# Side chains at the interface of a minibinder and a mycobacterial hydroxylase

A histidine on a loop marks one end of a largely helical site on the target, a Mycobacterium hydroxylase (possibly a single domain of it). The binder has 83 residues and lays two helices, joined by a loop, across this site. Nothing here is measured experimentally: all structures and binding effects are computational predictions.

Target sequence: MTAPKSPAPPAATSEQLTDSVSSGVSADHPGVNELFALLAYGEVAAFYRLTDEARMAPNLRGRINMASMAAAEMNHYEVLRDSLERRGVDVVPAMTKYASALENYHRG

Starting design: DEERRRRERRRWRRRWRRRKRILRRSFNYISDQYDKYIKKNPDIDEDDLEYLKMFYKMMEKQFKRVLRFLDEEIEEFEEEEEE

Structure prediction before any mutation:
């Protein structure tokens, strides 16, 4: 009898043994993982730039607009992070090469 | 002190131009990498491709919105200067 909500999670059942694997749509496609990492880093980079712009905005309206956009970028990052983690990929190491390349590009 | 205000405005304007240029170059880098990975991986599952494309388009839209906002801030600053 499958109740709508299991009151106790079966700790070592076959259902629990497969739940982390069941999140892995295209988990073995390295190109998809690279694209998620690229976009995830793009969101984090946008967040930092928008917070810098918010602190330097000349008026309250500009400050609020930049802060609001920064919050949206972090929300997008979190979704991308979760997608990568469902694929068994740690998002921070995956983003590292893009962080280095983009940082050098910004600093010239 | 008028000269001091002019120096501050020039510094501010240079900072805005530099930031706008950096943001544009950052998006161009991400866009080029995205296109490269799409071309390298023609066998990406259609559902994954649609999902990734959604995030790319949202990022592009946000990026254009930020650039437009920066242009408006520069324009507003220049109007204040004229008065």
């Amino acid at each position: 009898m499958t109740a709508p909500k299991s009151p106790a999670p079966p700790a070592a059942t076959s259902e629990q043994l497969t739940d982390s694997v069941s999140s892995g749509v295209s988990a073995d496609h390295p190109g998809v993982n690279e694209l998620f990492a690229l976009l995830a880093y793009g969101e984090v980079a946008a967040f930092y730039r928008l917070t810098d712009e918010a602190r330097m905005a000349p008026n309250l309206r500009g400050r609020i607009n930049m802060a609001s956009m920064a919050a949206a970028e972090m929300n997008h990052y979190e979704v991308l992070r979760d997608s990568l983690e469902r694929r068994g990929v740690d998002v921070v190491p995956a983003m590292t090469k893009y962080a280095s390349a983009l940082e050098n590009y910004h600093r010239g | 002190d008028e000269e001091r205000r002019r120096r501050e405005r020039r510094r501010w304007r240079r900072r805005w131009r530099r930031r706008k240029r950096i943001l544009r170059r950052s998006f161009n880098y991400i866009s080029d990498q995205y296109d490269k990975y799409i071309k390298k991986n023609p066998d990406i599952d259609e559902d994954d491709l649609e999902y990734l494309k959604m995030f790319y388009k949202m990022m592009e839209k946000q990026f254009k919105r930020v650039l437009r906002f920066l242009d408006e801030e520069i324009e507003e600053f220049e109007e204040e200067e004229e008065e």

A script chooses the substitutions, and each candidate is built on the best design so far and compared with it. Substitutions are always in the binder, and target residues are identified as such.

Candidate 1. The binder bearing L23→Y + Y37→I is predicted to stick to the target far better than the starting design. In the first helix, Y23 lies against target R49 as leucine did. I37 gives up tyrosine's hydrogen bond to target Y98, keeps target E34 and L35, and adds target G31 and L38. Nearby, binder I38, N41 and I44 gain contacts too. A compact nonpolar side chain may let this end settle closer, though either substitution could be responsible. Both carry forward.

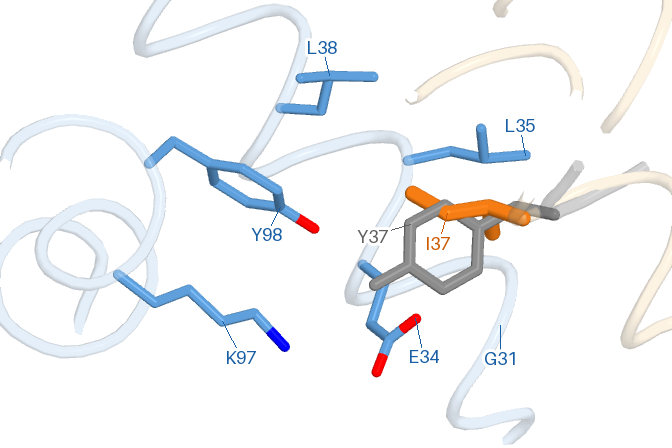
Y37→I beside target G31, E34, L35, L38 and Y98, with the old side chain gray, the new one orange and target residues blue. Dashes in these pictures mark polar contacts in a single prediction; a bond that most other predictions lack is treated as absent in the text.

Candidate 2. The D43→L + M59→I change seems to hurt predicted binding. In the loop, leucine cannot make aspartate's hydrogen bond to target H29 and only grazes that residue. In the second helix, I59 keeps target L39 and E43 but loses target G42. Glycine leaves room that flexible methionine may fill better than branched isoleucine. Neither substitution is kept.

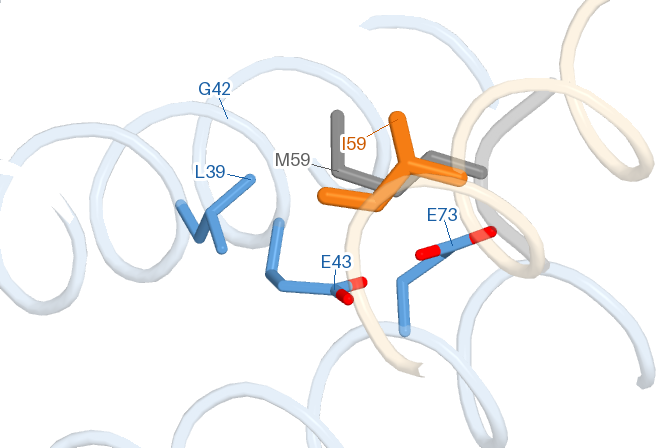
M59→I with target L39, G42 and E43.

Candidate 3. For I44→V + E80→M, the computed annotation is affinity-neutral. The shorter V44 holds on to target V32 but no longer reaches target H29 or G31, so those contacts look dispensable here. Position 80, near the end of the second helix, makes no lasting contact as either residue. The design stays as it was.

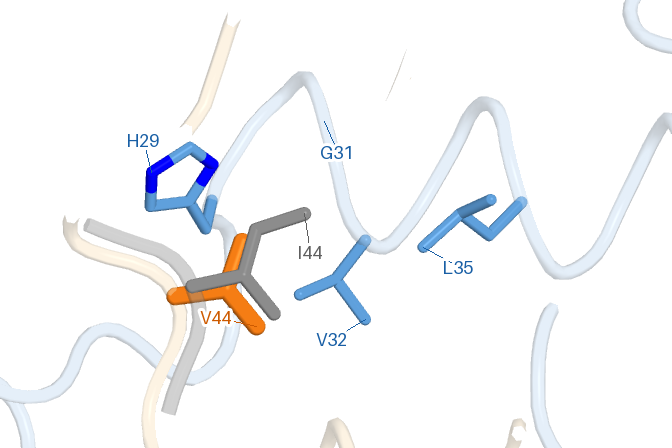
I44→V with target H29, G31 and V32.

Candidate 4. With F55→Y + E73→G, the binder may well bind just as before, according to the prediction. Y55 preserves the aromatic ring against target V79 and L80 and also meets target H76. At the far end of the interface, G73 nearly loses glutamate's contact with target P58. Both substitutions may be tolerated, or their effects may cancel; neither is adopted.

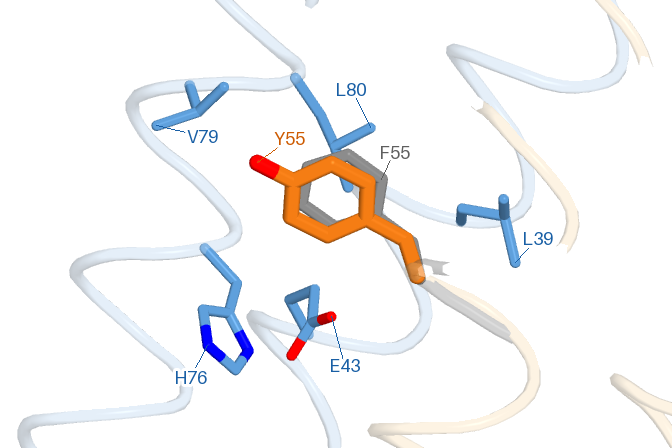
F55→Y with target H76, V79 and L80.

Candidate 5. The binder bearing N41→K + M59→I is predicted to stick far worse than the best design so far. N41 rested on target H29 and G31, whereas lysine finds no stable partner. Binder D43 trades its hydrogen bond to target H29 for one involving backbone, and binder I44 slips off that histidine. I59 again misses target G42. The larger drop than in candidate 2 suggests that disturbing the loop adds to the cost. The pair is discarded.

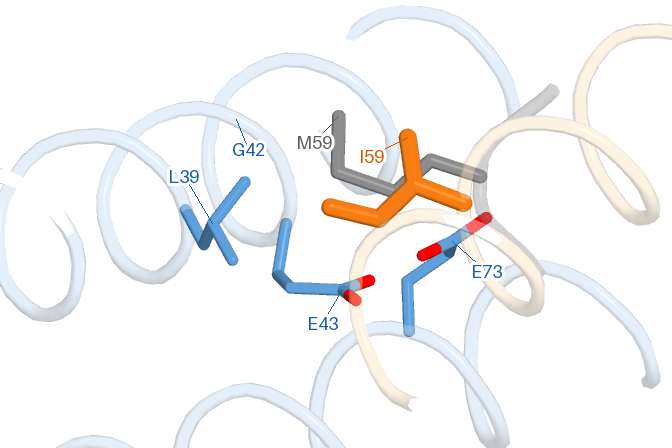
M59→I near target L39, G42 and E43.

Candidate 6. The I37→L + R65→L change seems to do essentially nothing to predicted binding. L37 still covers target E34, L35 and L38, though not target G31, so either aliphatic shape appears to suit this patch. In the second helix, L65 loses arginine's contact with target M69. Binder D48 also loses its salt bridge to target R87, with no evident net penalty. Nothing carries forward.

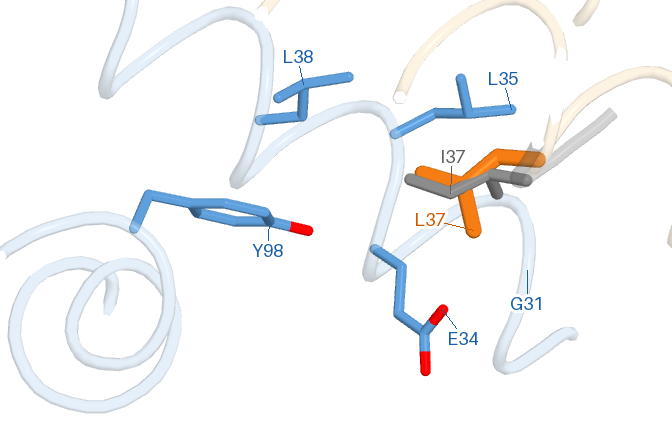
I37→L with target G31, E34, L35 and L38.

Candidate 7. R19→E + I30→Q is annotated as affinity-neutral in the prediction. Reversing the charge at 19, in the first helix, replaces a salt bridge to target E53 with one to target R49, while leaving like charges close together. Binder R15 takes over the bridge to target E53, which may compensate. Polar Q30 only brushes target L38 and G42, where isoleucine nestled. The earlier design stands.

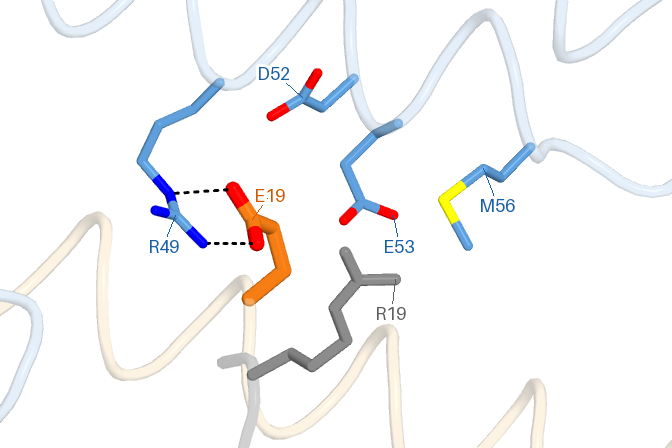
R19→E with target R49, E53 and M56.

Candidate 8. With R19→Y + L52→Y, the binder is expected to bind less avidly. Y19 lies along target R49, L50 and E53 but cannot form a salt bridge, and binder Y23 loses target R49. In the second helix, Y52 meets the same target L35, F36 and L39 as leucine. The rings may crowd their neighbours, though the contacts do not show which is at fault. Both are dropped.

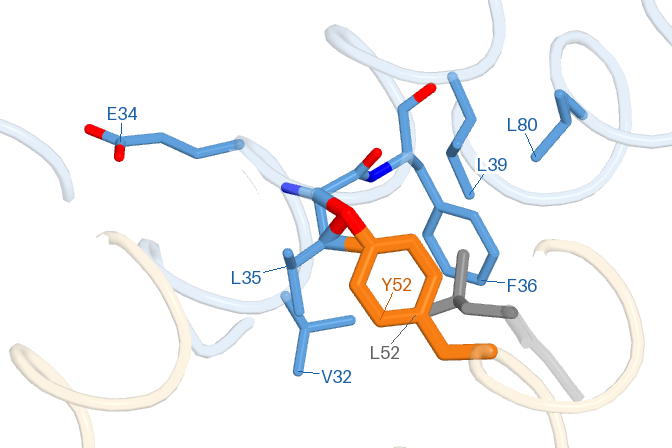
L52→Y with target L35, F36 and L39.

Candidate 9. The binder bearing Y34→F + D43→S is predicted to stick about as well as the best design so far. F34, in the first helix, keeps target L35 and L39 and adds target L38; a leucine patch has little use for tyrosine's hydroxyl. S43 loses the hydrogen bond to target H29, so that loss alone probably does not explain candidate 2. Neither is retained.

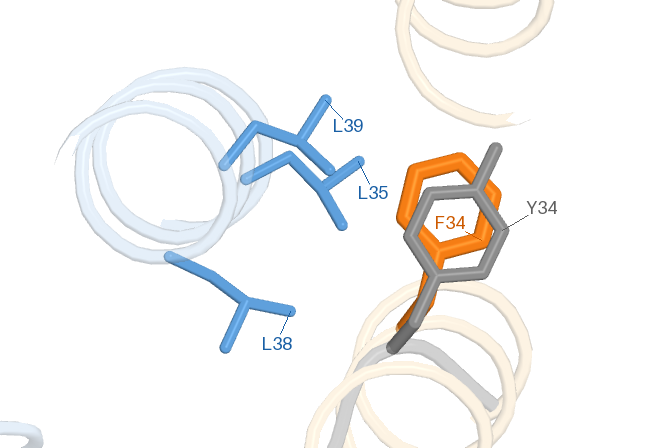
Y34→F with target L35, L38 and L39.

Candidate 10. The M58→F + M59→P change seems to hurt modelled binding. F58 sits against target H76 just as methionine did. P59 abandons target L39 and G42 and scarcely reaches target E43. Proline also lacks the backbone NH that a helix needs, making it the likelier culprit. Both methionines stay.

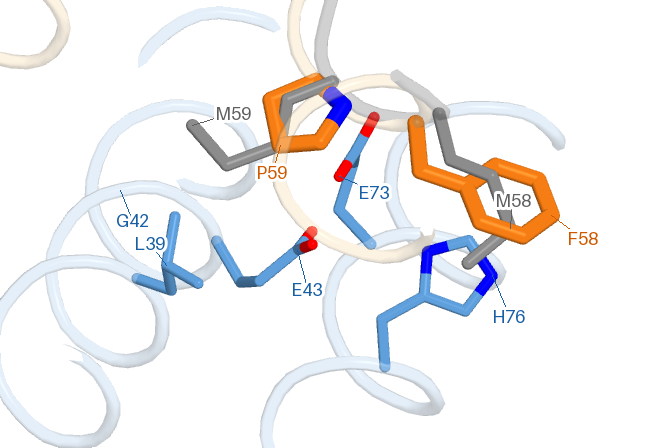
M58→F + M59→P with target L39, G42, E43 and H76.

Candidate 11. The predicted annotation for R19→G + L70→V is affinity-neutral. Glycine removes the salt bridge to target E53 and the contact with target M56, which binder R15 picks up. Position 70, late in the second helix, is only marginally in contact with either side chain. With candidate 7, this suggests that the R19 salt bridge is not essential. The design is unchanged.

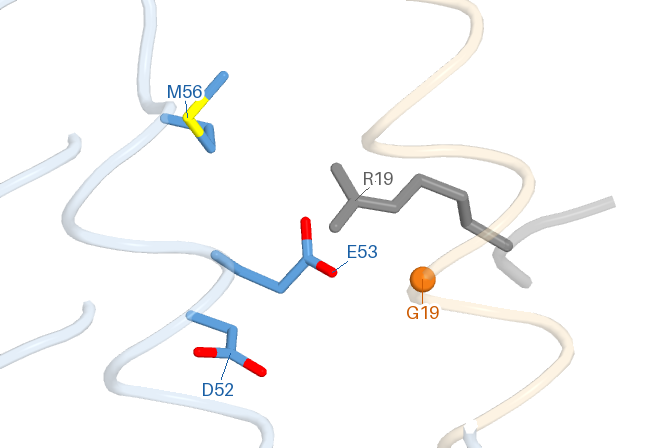
R19→G with target E53 and M56.

Candidate 12. With L52→A + F69→Q, the binder is expected to bind more avidly. A52 still touches target L35 and F36 but releases target L39. Further along the second helix, Q69 gives up phenylalanine's contacts with target N65 and M69, keeps target M66, and hydrogen-bonds to the backbone of target G62. Less bulk at 52 may ease the fit, and glutamine's amide suits accessible backbone, but the two effects cannot be separated. Both carry forward.

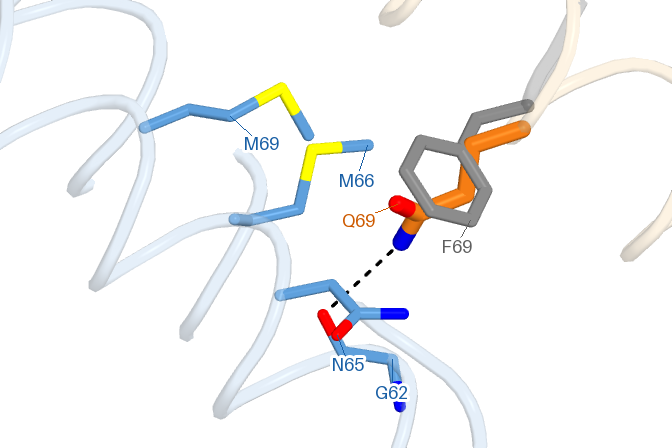
F69→Q with target G62, N65, M66 and M69.

Candidate 13. The binder bearing I22→D + Y34→T is predicted to stick about as well as the best design so far. In the first helix, D22 only skims target R49, where isoleucine rested, and forms no salt bridge. T34 retains target L35 but falls short of target L39. The contacts do not explain why this thinner interface fares no worse. Neither is taken up.

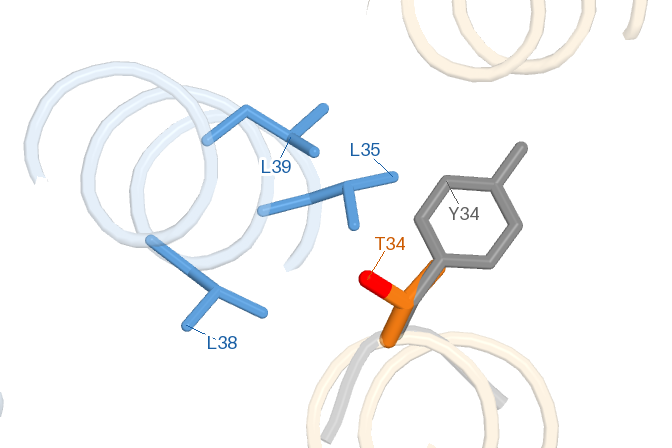
Y34→T with target L35, L38 and L39.

Candidate 14. The W16→F + I44→A change seems to leave predicted binding where it was. F16, in the first helix, loses tryptophan's contact with target P58. A44 keeps target H29 but loses target V32. As valine suggested earlier, this loop position does not appear to need bulk. The pair is set aside.

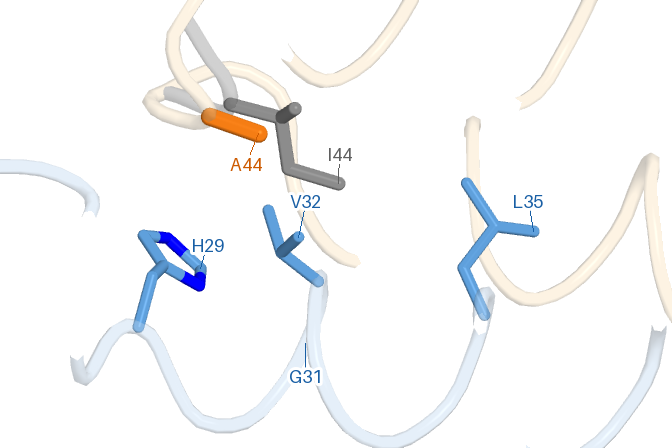
I44→A with target H29, G31 and V32.

Candidate 15. For Q62→W + V66→W, the computed annotation is affinity-reducing. In the second helix, W62 adds target L50 but sacrifices glutamine's hydrogen bond to the backbone of target M69. W66 keeps target M66 while exchanging target L50 and M69 for target E53. Binder Q69 also loses its bond to target G62. Two large rings a turn apart probably overfill this stretch, and neither is kept.

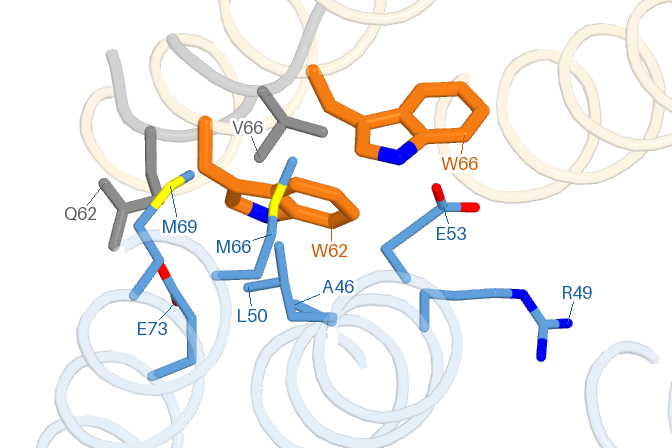
Q62→W + V66→W with target L50, E53, M66, M69 and E73.

Candidate 16. With Y34→D + F55→P, the binder is expected to bind far less avidly. D34 barely reaches target L35 and L38 and puts a charge beside these nonpolar residues. P55 touches target L39 and L80, loses target H76 and V79, and probably distorts the second helix. Since threonine was tolerated at 34, charge or the proline is a likelier cause than the loss of tyrosine's ring. Both are discarded.

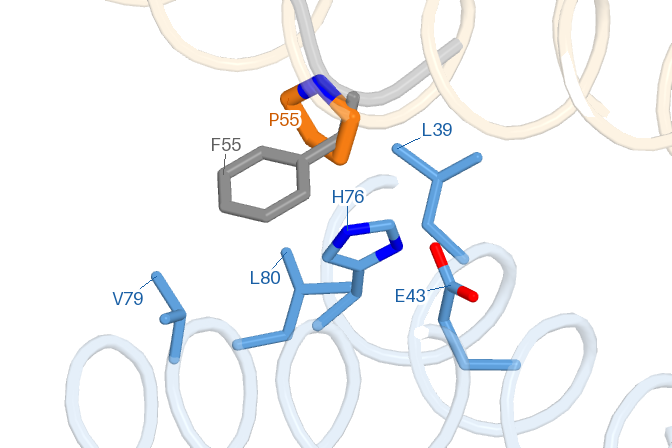
F55→P with target L39, H76, V79 and L80.

Candidate 17. The binder bearing I44→Q + E76→K is predicted to stick worse than the best design so far. Q44 keeps target H29 and V32, adds target G31, and hydrogen-bonds to the backbone of target V32. However, binder D43 lets go of target H29, and binder Y51 loses its hydrogen bond to target S83. Position 76, in the second helix, goes from grazing target N59 to no persistent contact. The new bond may come at the price of the surrounding fit. Neither is adopted.

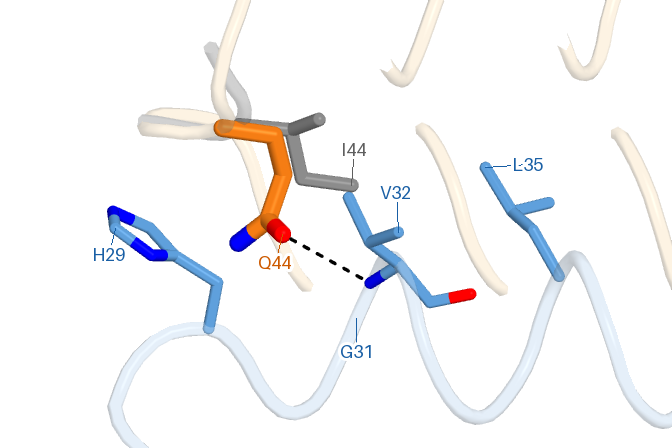
I44→Q with target H29, G31 and V32.

Candidate 18. The D43→V + E73→K change seems to hurt predicted binding. V43 touches target H29 without a hydrogen bond. K73 leaves target P58 and only brushes target E53, while binder Q69 loses both target G62 and M66. Serine at 43 and glycine at 73 were tolerated, so the trouble may be a nonpolar loop residue, the reversed charge, or both. The pair is dropped.

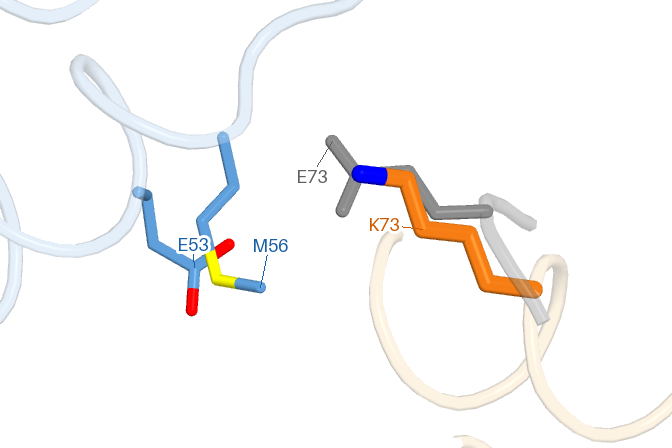
E73→K with target E53 and M56, the old binder laid onto the new pose.

The best design overall is candidate 12, carrying L23→Y + Y37→I + L52→A + F69→Q. It is predicted to bind far better than the starting design, with a confidently modelled interface.

Final design: DEERRRRERRRWRRRWRRRKRIYRRSFNYISDQYDKIIKKNPDIDEDDLEYAKMFYKMMEKQFKRVLRQLDEEIEEFEEEEEE

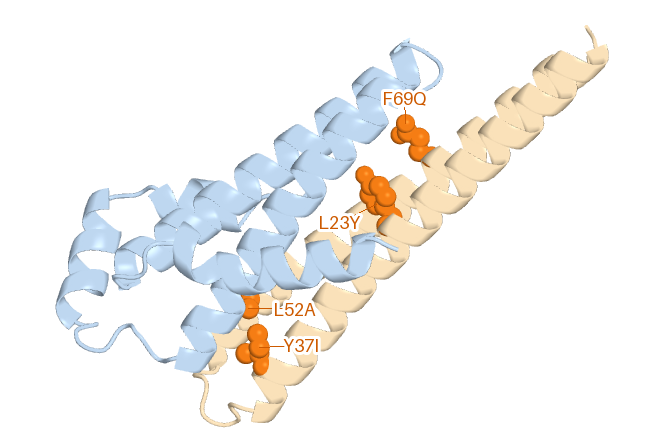
The final complex, with the target pale blue, the binder pale orange and side chains that differ from the start as orange spheres.

What does this target want? The predictions favor nonpolar coverage of target L35, F36, L38 and L39, with an aliphatic residue at binder 37, an uncharged one at 34 and a small one at 52. They favor methionine at binder 59, reaching target G42, and an aromatic ring at 55 against target V79 and L80. Beside target H29, they favor keeping binder N41, a small polar residue at 43 and a nonpolar one at 44. The other end is best served by binder Y23 against target R49, and by Q62 and Q69 bonding to target backbone with a compact V66 between them. Binder 19 accepts either charge or glycine.

The predictions disfavor proline in the second helix, isoleucine at 59, large rings at 52, 62 and 66, aspartate at 34, lysine at 41 or 73, and nonpolar residues at 43. Because every candidate changes two positions, each of these preferences is an inference, and the best supported is keeping M59.